# Antibody Fv mutations against a Pseudonocardiaceae secreted protein

The target is a secreted protein from Pseudonocardiaceae, or possibly one domain of it.

Target sequence: MTIAKELSGRAKAMLRAVAAGRGELSGGREPDLYVDGLPCCDQMVTHDLVRAGLLRARRAVGLDERSDAELTDAGRAAIA

Starting Fv, numbered sequentially along each chain: VH: EVQLVQSGAEVKKPGESLKISCKGSGYTFTDYSLGWVRQMPGKGLEWMGIIHIGLDAKRYSPSFQGQVTISADKSISTAYLQWSSLKASDTAMYYCARLTSDSKVYAFAIWGQGTMVTVSS VL: DIQMTQSPSTLSASVGDRVTITCRASQSDDGDIAWYQQRPGKAPKLLIYKNSNLQSGVPSRFSGSGSGTEFTLTISSLQPDDFATYYCQHFDNWNAEVTFGQGTKVEIK

Backbone model:
Amino acid sequence: MTIAKELSGRAKAMLRAVAAGRGELSGGREPDLYVDGLPCCDQMVTHDLVRAGLLRARRAVGLDERSDAELTDAGRAAIA
Amino acid sequence: EVQLVQSGAEVKKPGESLKISCKGSGYTFTDYSLGWVRQMPGKGLEWMGIIHIGLDAKRYSPSFQGQVTISADKSISTAYLQWSSLKASDTAMYYCARLTSDSKVYAFAIWGQGTMVTVSS
Amino acid sequence: DIQMTQSPSTLSASVGDRVTITCRASQSDDGDIAWYQQRPGKAPKLLIYKNSNLQSGVPSRFSGSGSGTEFTLTISSLQPDDFATYYCQHFDNWNAEVTFGQGTKVEIK
Repeated sequence: MTIAKELSGRAKAMLRAVAAGRGELSGGREPDLYVDGLPCCDQMVTHDLVRAGLLRARRAVGLDERSDAELTDAGRAAIA
Repeated sequence: EVQLVQSGAEVKKPGESLKISCKGSGYTFTDYSLGWVRQMPGKGLEWMGIIHIGLDAKRYSPSFQGQVTISADKSISTAYLQWSSLKASDTAMYYCARLTSDSKVYAFAIWGQGTMVTVSS
Repeated sequence: DIQMTQSPSTLSASVGDRVTITCRASQSDDGDIAWYQQRPGKAPKLLIYKNSNLQSGVPSRFSGSGSGTEFTLTISSLQPDDFATYYCQHFDNWNAEVTFGQGTKVEIK
């Protein structure tokens, strides 16, 4: 685990969008992020952020559904 | 104060290329989506597409897909609308507008002043 | 594709009149309606968002209502500055698609 690595500008933008209440995550093991209904162009960054425990869905949903996204405490700290 | 300032009016001939701009100020440009809206003379508003600047995530209206390119340069807080080959039917006023708010509000409260594009032989 | 149809296309009214403009969606979804005012030669101005919320700085004589497939903009007592064209706008959050109604021109009788 590489804890010292700084987040990219895109990763920070994703977290800021979620903090503002504009993000949604699809269901499944590798959720995709939508901001203002737009699918993000680099979902590998999304998957990394979810695995790193920086953002999560507010509730479990199916593959054809989206939940509001929220930041974890670590996610909020990462953009503070 | 939040502002969108568009580039000046353009007079072009059919077949020419064109890139018009929309510069945002007074806010974090990369945190918001911007839409482009066409208004042909005497006609209503037509949505052309939307881009989230920071995430470079885009959606074009089906009527404009393949007809224009929407892009941005984050380093100068500027979004662009671009044609590779203008037609006379592209004569219109073009607006950029910012999607207004946080927490699932989906309206355009901040508008640029518009860019008039005239395409004539 | 959701289509937004406004009625009437043109409306003649006098100062003081109550004016109602209707916007009908071709199908129901969870999307929101916004309303705009546009004066000749000017950019549109947001009046109402999320069906019924008044935008800051907009006079309280403007109100919005509706759900499902039918939405209205009401001007309770028309003022001289209200002679303009009005547009409804739908945003489909699922597909990130924006649709404008064709507009309603409010003219002096």

Structures and binding outcomes alike are predictions from a modeled interface, not measurements.

## Round 1: heavy K58I and S101Y

Heavy K58 in CDR-H2 grazes target L38, and heavy S101 in CDR-H3 grazes target R22. With K58I and S101Y, the binder's predicted hold tightens, and this variant becomes the current lead.

Heavy I58 remains peripheral, while heavy Y101 packs against target A20 and hydrogen-bonds through its backbone to target R22. Heavy D56 gains a salt bridge to target R10, and heavy S103 meets target G21. The aromatic ring may help seat CDR-H3, although neither mutation is tested alone.

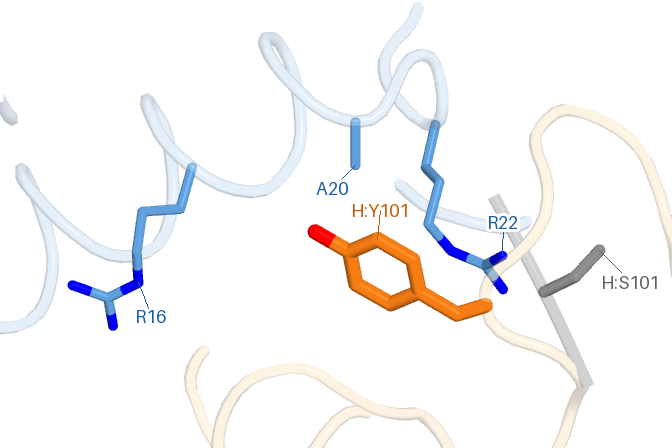
Heavy S101Y, with the old side chain gray, the new one orange, and target R16, A20 and R22 blue. In every panel, a dashed line is a polar contact in that particular model; the description keeps to bonds found in a majority of the models.

## Round 2: heavy I50L and L99A, light A96L

Heavy I50 (CDR-H2) rests on target L38, heavy L99 (CDR-H3) on target D36, and light A96 (CDR-L3) on target G37 and L38. After these mutations, predicted binding ends up far worse, and the lead stands.

The variant cannot be placed reliably, so contacts offer no explanation. Lost packing at heavy 99 or crowding at light 96 is plausible.

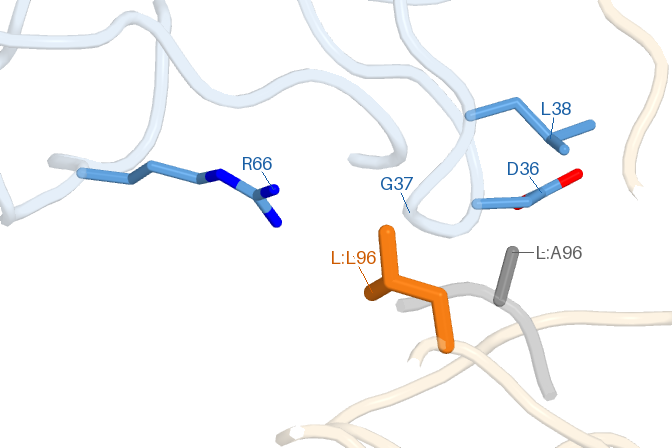
Light A96L, overlaid on the earlier pose, near target D36, G37, L38 and R66.

## Round 3: heavy I51L, K104T and Y106M

Heavy I51 in CDR-H2 skims target L38. In CDR-H3, heavy K104 forms salt bridges with target E24 and D68, and heavy Y106 lies against target D36. The predicted verdict is a large loss, and the mutations are dropped.

No dependable pose emerges. Removing a positive charge beside two acids could be costly, as could losing the aromatic ring.

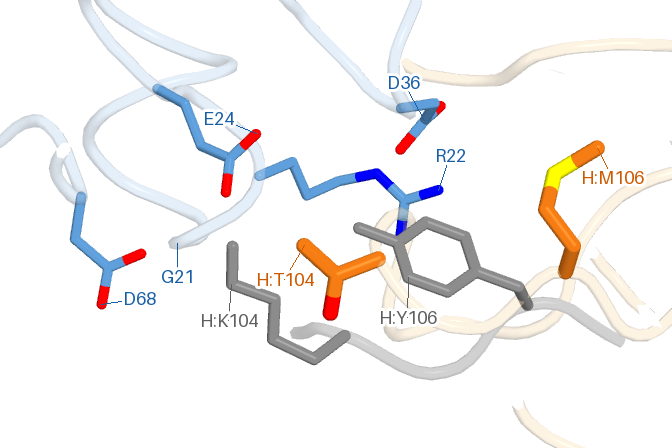
Heavy K104T and Y106M, overlaid on the earlier pose, near target E24, D36 and D68.

## Round 4: heavy H52L and L55W, light W94D

In CDR-H2, heavy H52 contacts target V35, and heavy L55 contacts target A13, M14, V35 and C40. Light W94 in CDR-L3 covers target E65 and R66. With these mutations, the modeled hold loosens sharply, and the lead stays.

Heavy L52 keeps its contact, heavy W55 additionally reaches target R10 and C41, and light D94 pairs with target R66. However, the heavy D56 salt bridge disappears, as do backbone bonds from heavy T100 and Y101 to target R22. The bulky tryptophan may displace neighboring loops.

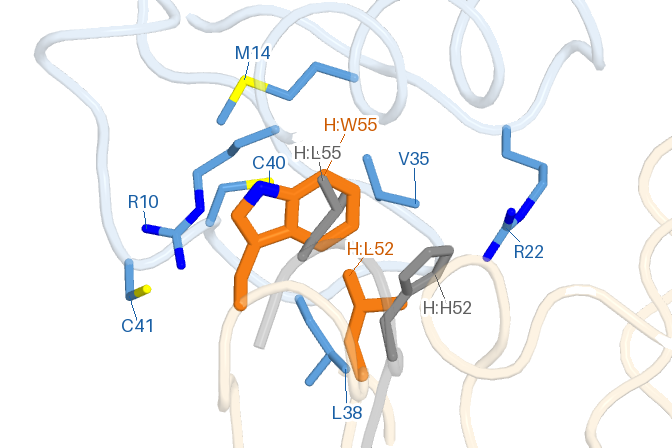
Heavy L55W and H52L near target R10, M14, V35, C40 and C41.

## Round 5: heavy S33K, light W94D and A96Y

Heavy S33 in CDR-H1 hydrogen-bonds to target D36. Light W94 lies along target E65 and R66, and light A96 against target G37 and L38. This combination is predicted to bind far worse and is discarded.

Its placement is uncertain. Lysine and tyrosine may be too large for sites that held small residues.

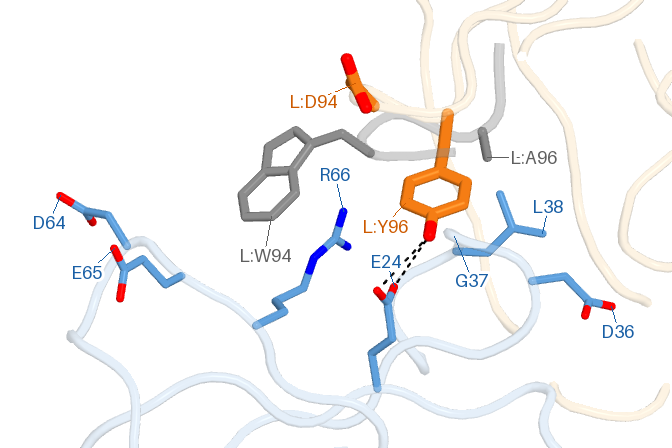
Light A96Y and W94D near target G37, L38, E65 and R66.

## Round 6: heavy Y106I, light F91L

Heavy Y106 packs against target D36, which light F91 in CDR-L3 only brushes. The computed verdict is a large loss, so both aromatics stay.

Heavy I106 still reaches target D36, but light L91 makes no lasting contact, and heavy Y101 loses its bond to target R22. The rings may brace the two CDR3 loops in a way aliphatic residues cannot.

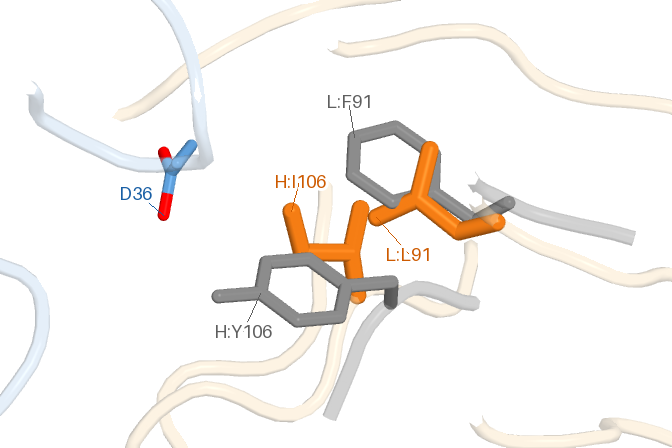
Heavy Y106I and light F91L beside target D36.

## Round 7: heavy S33N, light N93S and W94Y

Heavy S33 bonds to target D36. In CDR-L3, light N93 skims target G37 and R66, and light W94 covers target E65 and R66. With these mutations, the predicted hold loosens greatly, and none is kept.

Heavy N33 retains its hydrogen bond, light S93 makes a backbone bond with target G37, and light Y94 contacts target R66. Yet heavy H52, L55 and L99 lose packing on target V35, C40 and D36, respectively, suggesting a less snug heavy chain.

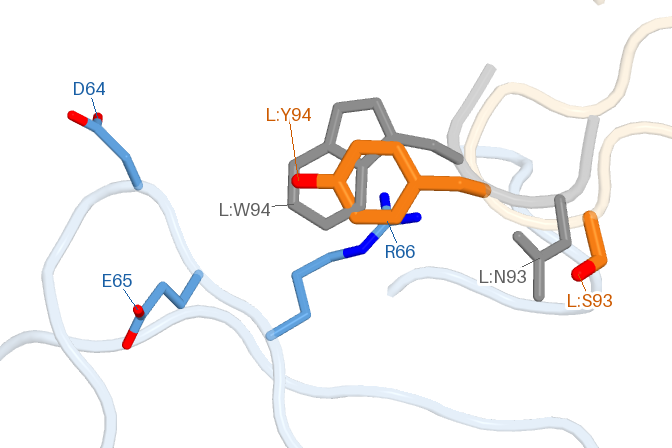
Light W94Y and N93S near target D64, E65 and R66.

## Round 8: heavy I50L and L99Q

Heavy I50 sits against target L38, and heavy L99 against target D36. Modeled binding ends up far worse for this pair, leaving the lead in place.

Heavy L50 preserves its packing, whereas heavy Q99 only grazes target R22 and D36. This suggests that heavy 99 needs a close nonpolar fit, even beside an acid.

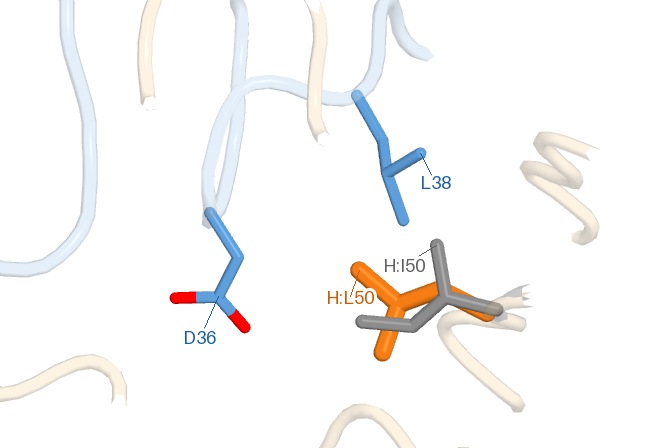
Heavy I50L near target D36 and L38.

## Round 9: heavy I51L and L55A

Heavy I51 lightly touches target L38, while heavy L55 spans target A13, M14, V35 and C40. The predicted verdict is a gain, and both mutations enter the current lead.

Heavy L51 remains marginal, and heavy A55 retains target M14 and V35. Heavy D56 now packs against target R10 and forms a backbone-to-backbone bond with target C41, while heavy A57 meets target C40. The smaller side chain may let CDR-H2 settle closer, though heavy I51L could contribute.

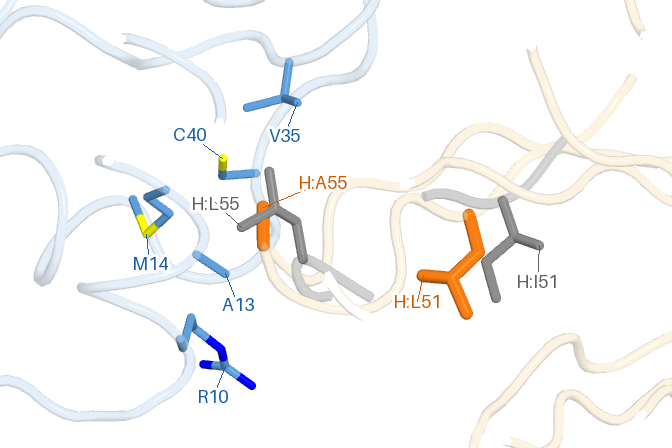
Heavy L55A and I51L near target R10, A13, M14, V35 and C40.

## Round 10: heavy S33T and I58V

Heavy S33 bonds to target D36. Heavy I58 now touches target C41 and shares a backbone bond with target P39. With S33T and I58V, the computed hold loosens, and the pair is dropped.

Heavy T33 keeps its bond, but heavy V58 only skims target L38 and P39, and heavy A55 loses its packing. Either adding a methyl at heavy 33 or removing one at heavy 58 may unseat CDR-H2.

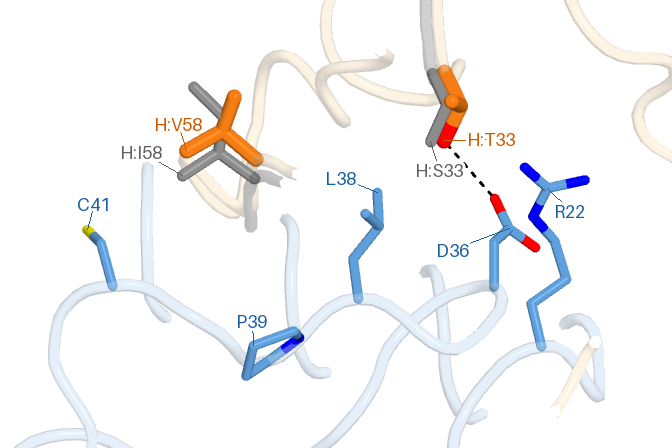
Heavy S33T and I58V near target D36, L38, P39 and C41.

## Round 11: heavy I50L, light W94E

Heavy I50 contacts target L38, and light W94 stretches across target D64, E65 and R66. The variant is predicted to bind about as well as before, so the lead is unchanged.

Heavy L50 keeps its contact, light E94 hardly reaches target R66, and CDR-H2 sheds some packing. The tryptophan's broad contact appears dispensable.

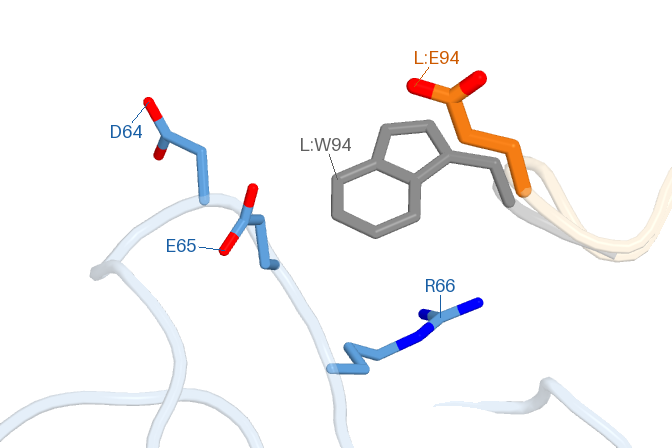
Light W94E beside target D64, E65 and R66.

## Round 12: heavy I50L, light N93R and W94E

The same pair is joined by light N93R, where the asparagine hydrogen-bonds to target E24 and, through its backbone, to target R66. The modeled verdict is a gain, and all three enter the current lead.

Light R93 packs against target E24 and forms a salt bridge with it. The backbones of light R93 and E94 both bond to target R66. Comparison with round 11 isolates N93R as the helpful change in this background, probably through arginine's reach and positive charge.

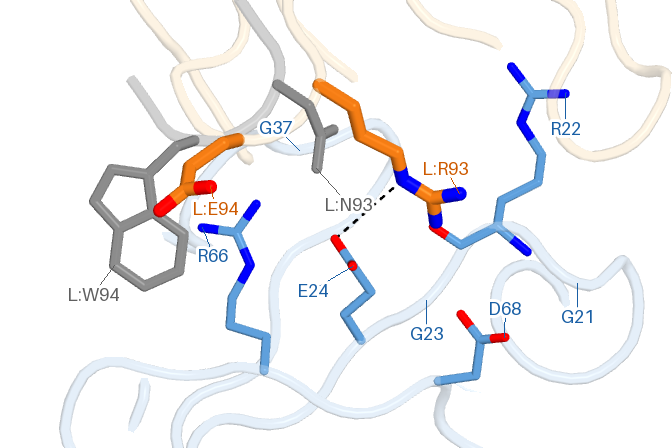
Light N93R and W94E near target E24, R66 and D68.

## Round 13: heavy H52Y and S103I

Heavy H52 rests on target V35, and heavy S103 in CDR-H3 hydrogen-bonds to the backbone of target G21. With H52Y and S103I, the predicted hold loosens sharply, and the lead stands.

Heavy Y52 adds contacts with target A13 and A17, but heavy I103 merely brushes target A20, and heavy D56 loses its bond to target C41. The larger ring may pry CDR-H2 away, while isoleucine lacks serine's hydrogen-bonding hydroxyl.

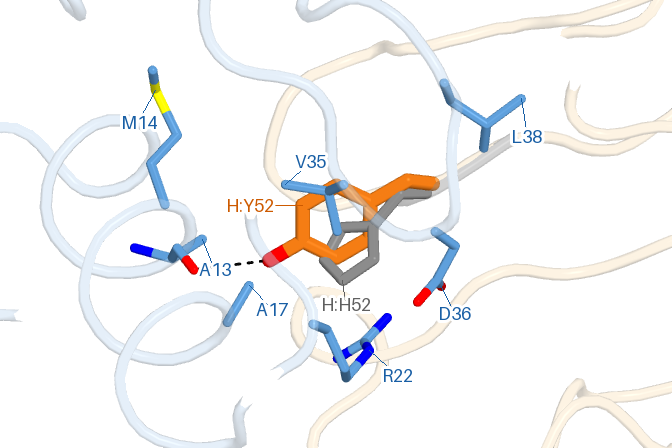
Heavy H52Y near target A13, A17 and V35.

## Round 14: heavy L50W and D56A

Heavy L50 touches target L38. Heavy D56 in CDR-H2 forms a salt bridge with target R10 and a backbone bond with target C41. Predicted binding ends up worse, and neither mutation is kept.

Heavy W50 still meets target L38, and heavy A56 keeps the backbone bond without the salt bridge. Light E94 and A96 also lose contacts. Both the missing charge and the added bulk could matter.

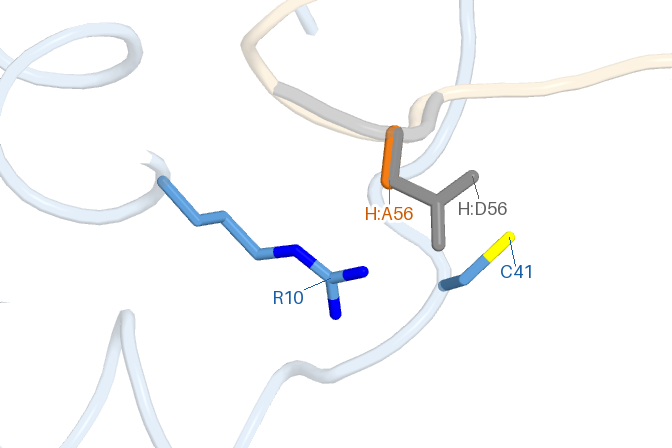
Heavy D56A beside target R10 and C41.

## Round 15: heavy S103G and A107P, light F91Y

Heavy S103 bonds to target G21, heavy A107 in CDR-H3 has no stable target contact, and light F91 skims target D36. The predicted verdict is neutral, and the lead stays.

Neither heavy G103 nor P107 engages the target steadily, while light Y91 hydrogen-bonds to the backbone of target D36. The new bond may offset the lost one.

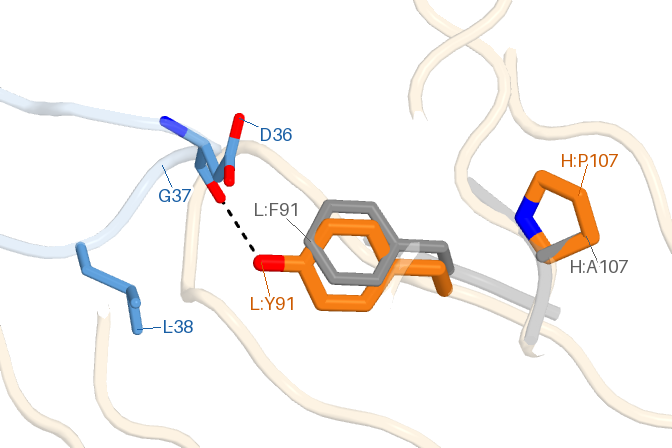
Light F91Y and heavy A107P with target D36, G37 and L38.

## Round 16: heavy Y101I, light R93Y

Heavy Y101 lies against target A20, and light R93 pairs with target E24. With these mutations, the modeled hold loosens, and both are discarded.

Heavy I101 keeps its backbone bond to target R22 but loses the packing. Light Y93 hydrogen-bonds to target E24 without a salt bridge. Either change could explain the decline.

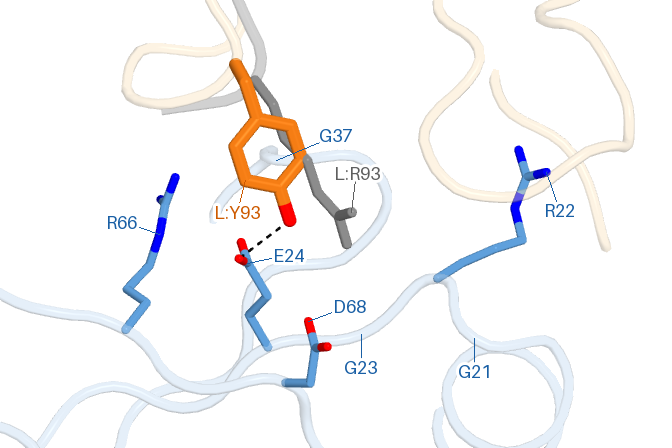
Light R93Y near target E24, R66 and D68.

## Round 17: heavy D31W and D56S

Heavy D31 in CDR-H1 and heavy D56 form salt bridges with target R16 and R10, respectively. Computed binding ends up worse after these mutations, and the lead is retained.

Heavy W31 only grazes target R16 and R22. Heavy S56 hydrogen-bonds to target R10 and keeps its backbone bond. Neutral residues apparently replace the two charge pairs poorly.

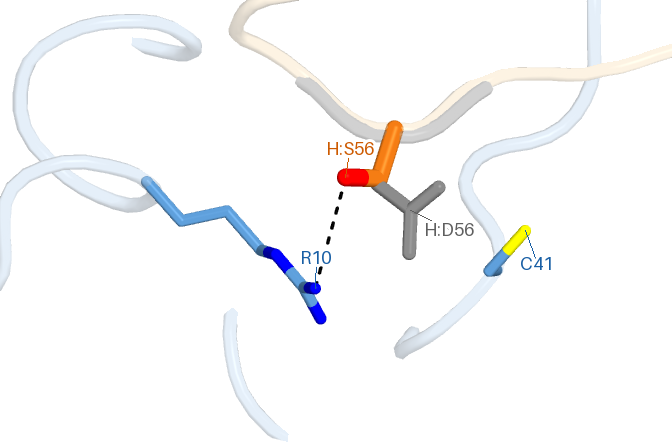
Heavy D56S beside target R10 and C41.

## The resulting design and what the predictions favor

The round 12 lead is the best overall and is predicted to bind far better than the start. It carries heavy I50L, I51L, L55A, K58I and S101Y, and light N93R and W94E.

Final sequence: VH: EVQLVQSGAEVKKPGESLKISCKGSGYTFTDYSLGWVRQMPGKGLEWMGLLHIGADAIRYSPSFQGQVTISADKSISTAYLQWSSLKASDTAMYYCARLTYDSKVYAFAIWGQGTMVTVSS VL: DIQMTQSPSTLSASVGDRVTITCRASQSDDGDIAWYQQRPGKAPKLLIYKNSNLQSGVPSRFSGSGSGTEFTLTISSLQPDDFATYYCQHFDRENAEVTFGQGTKVEIK

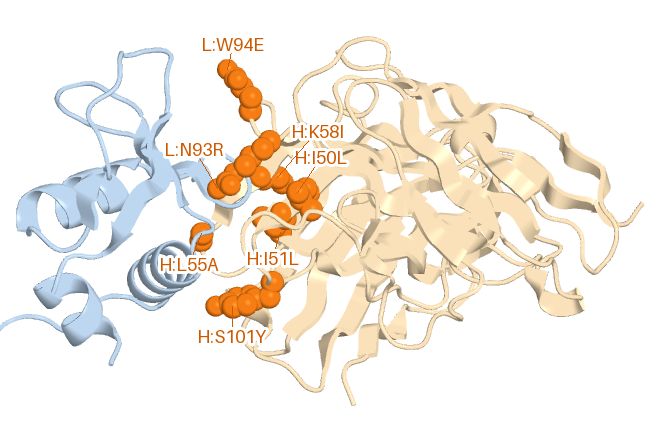
The final complex, with the target pale blue, the binder pale orange and mutated side chains as orange spheres.

The predictions favor a close fit around target V35 to C41. That means histidine at heavy 52, aliphatic residues at heavy 50 and 99, serine at heavy 33 to bond with target D36, and aromatics at heavy 106 and light 91. Alanine at heavy 55 and isoleucine at heavy 58 accompany backbone pairing with target P39 and C41. Nearby, heavy Y101 and S103 suit target A20 to R22.

Around this center, they favor complementary charges: acids at heavy 31 and 56 for target R16 and R10, lysine at heavy 104 for target D68, and arginine at light 93 for target E24. Only the last is isolated by a direct comparison.

They disfavor combinations that remove these charges, make heavy 99 small or polar, or add bulk at heavy 33, 52 and 55 or light 96. Extra side-chain contacts appear not to compensate for unseating the loops.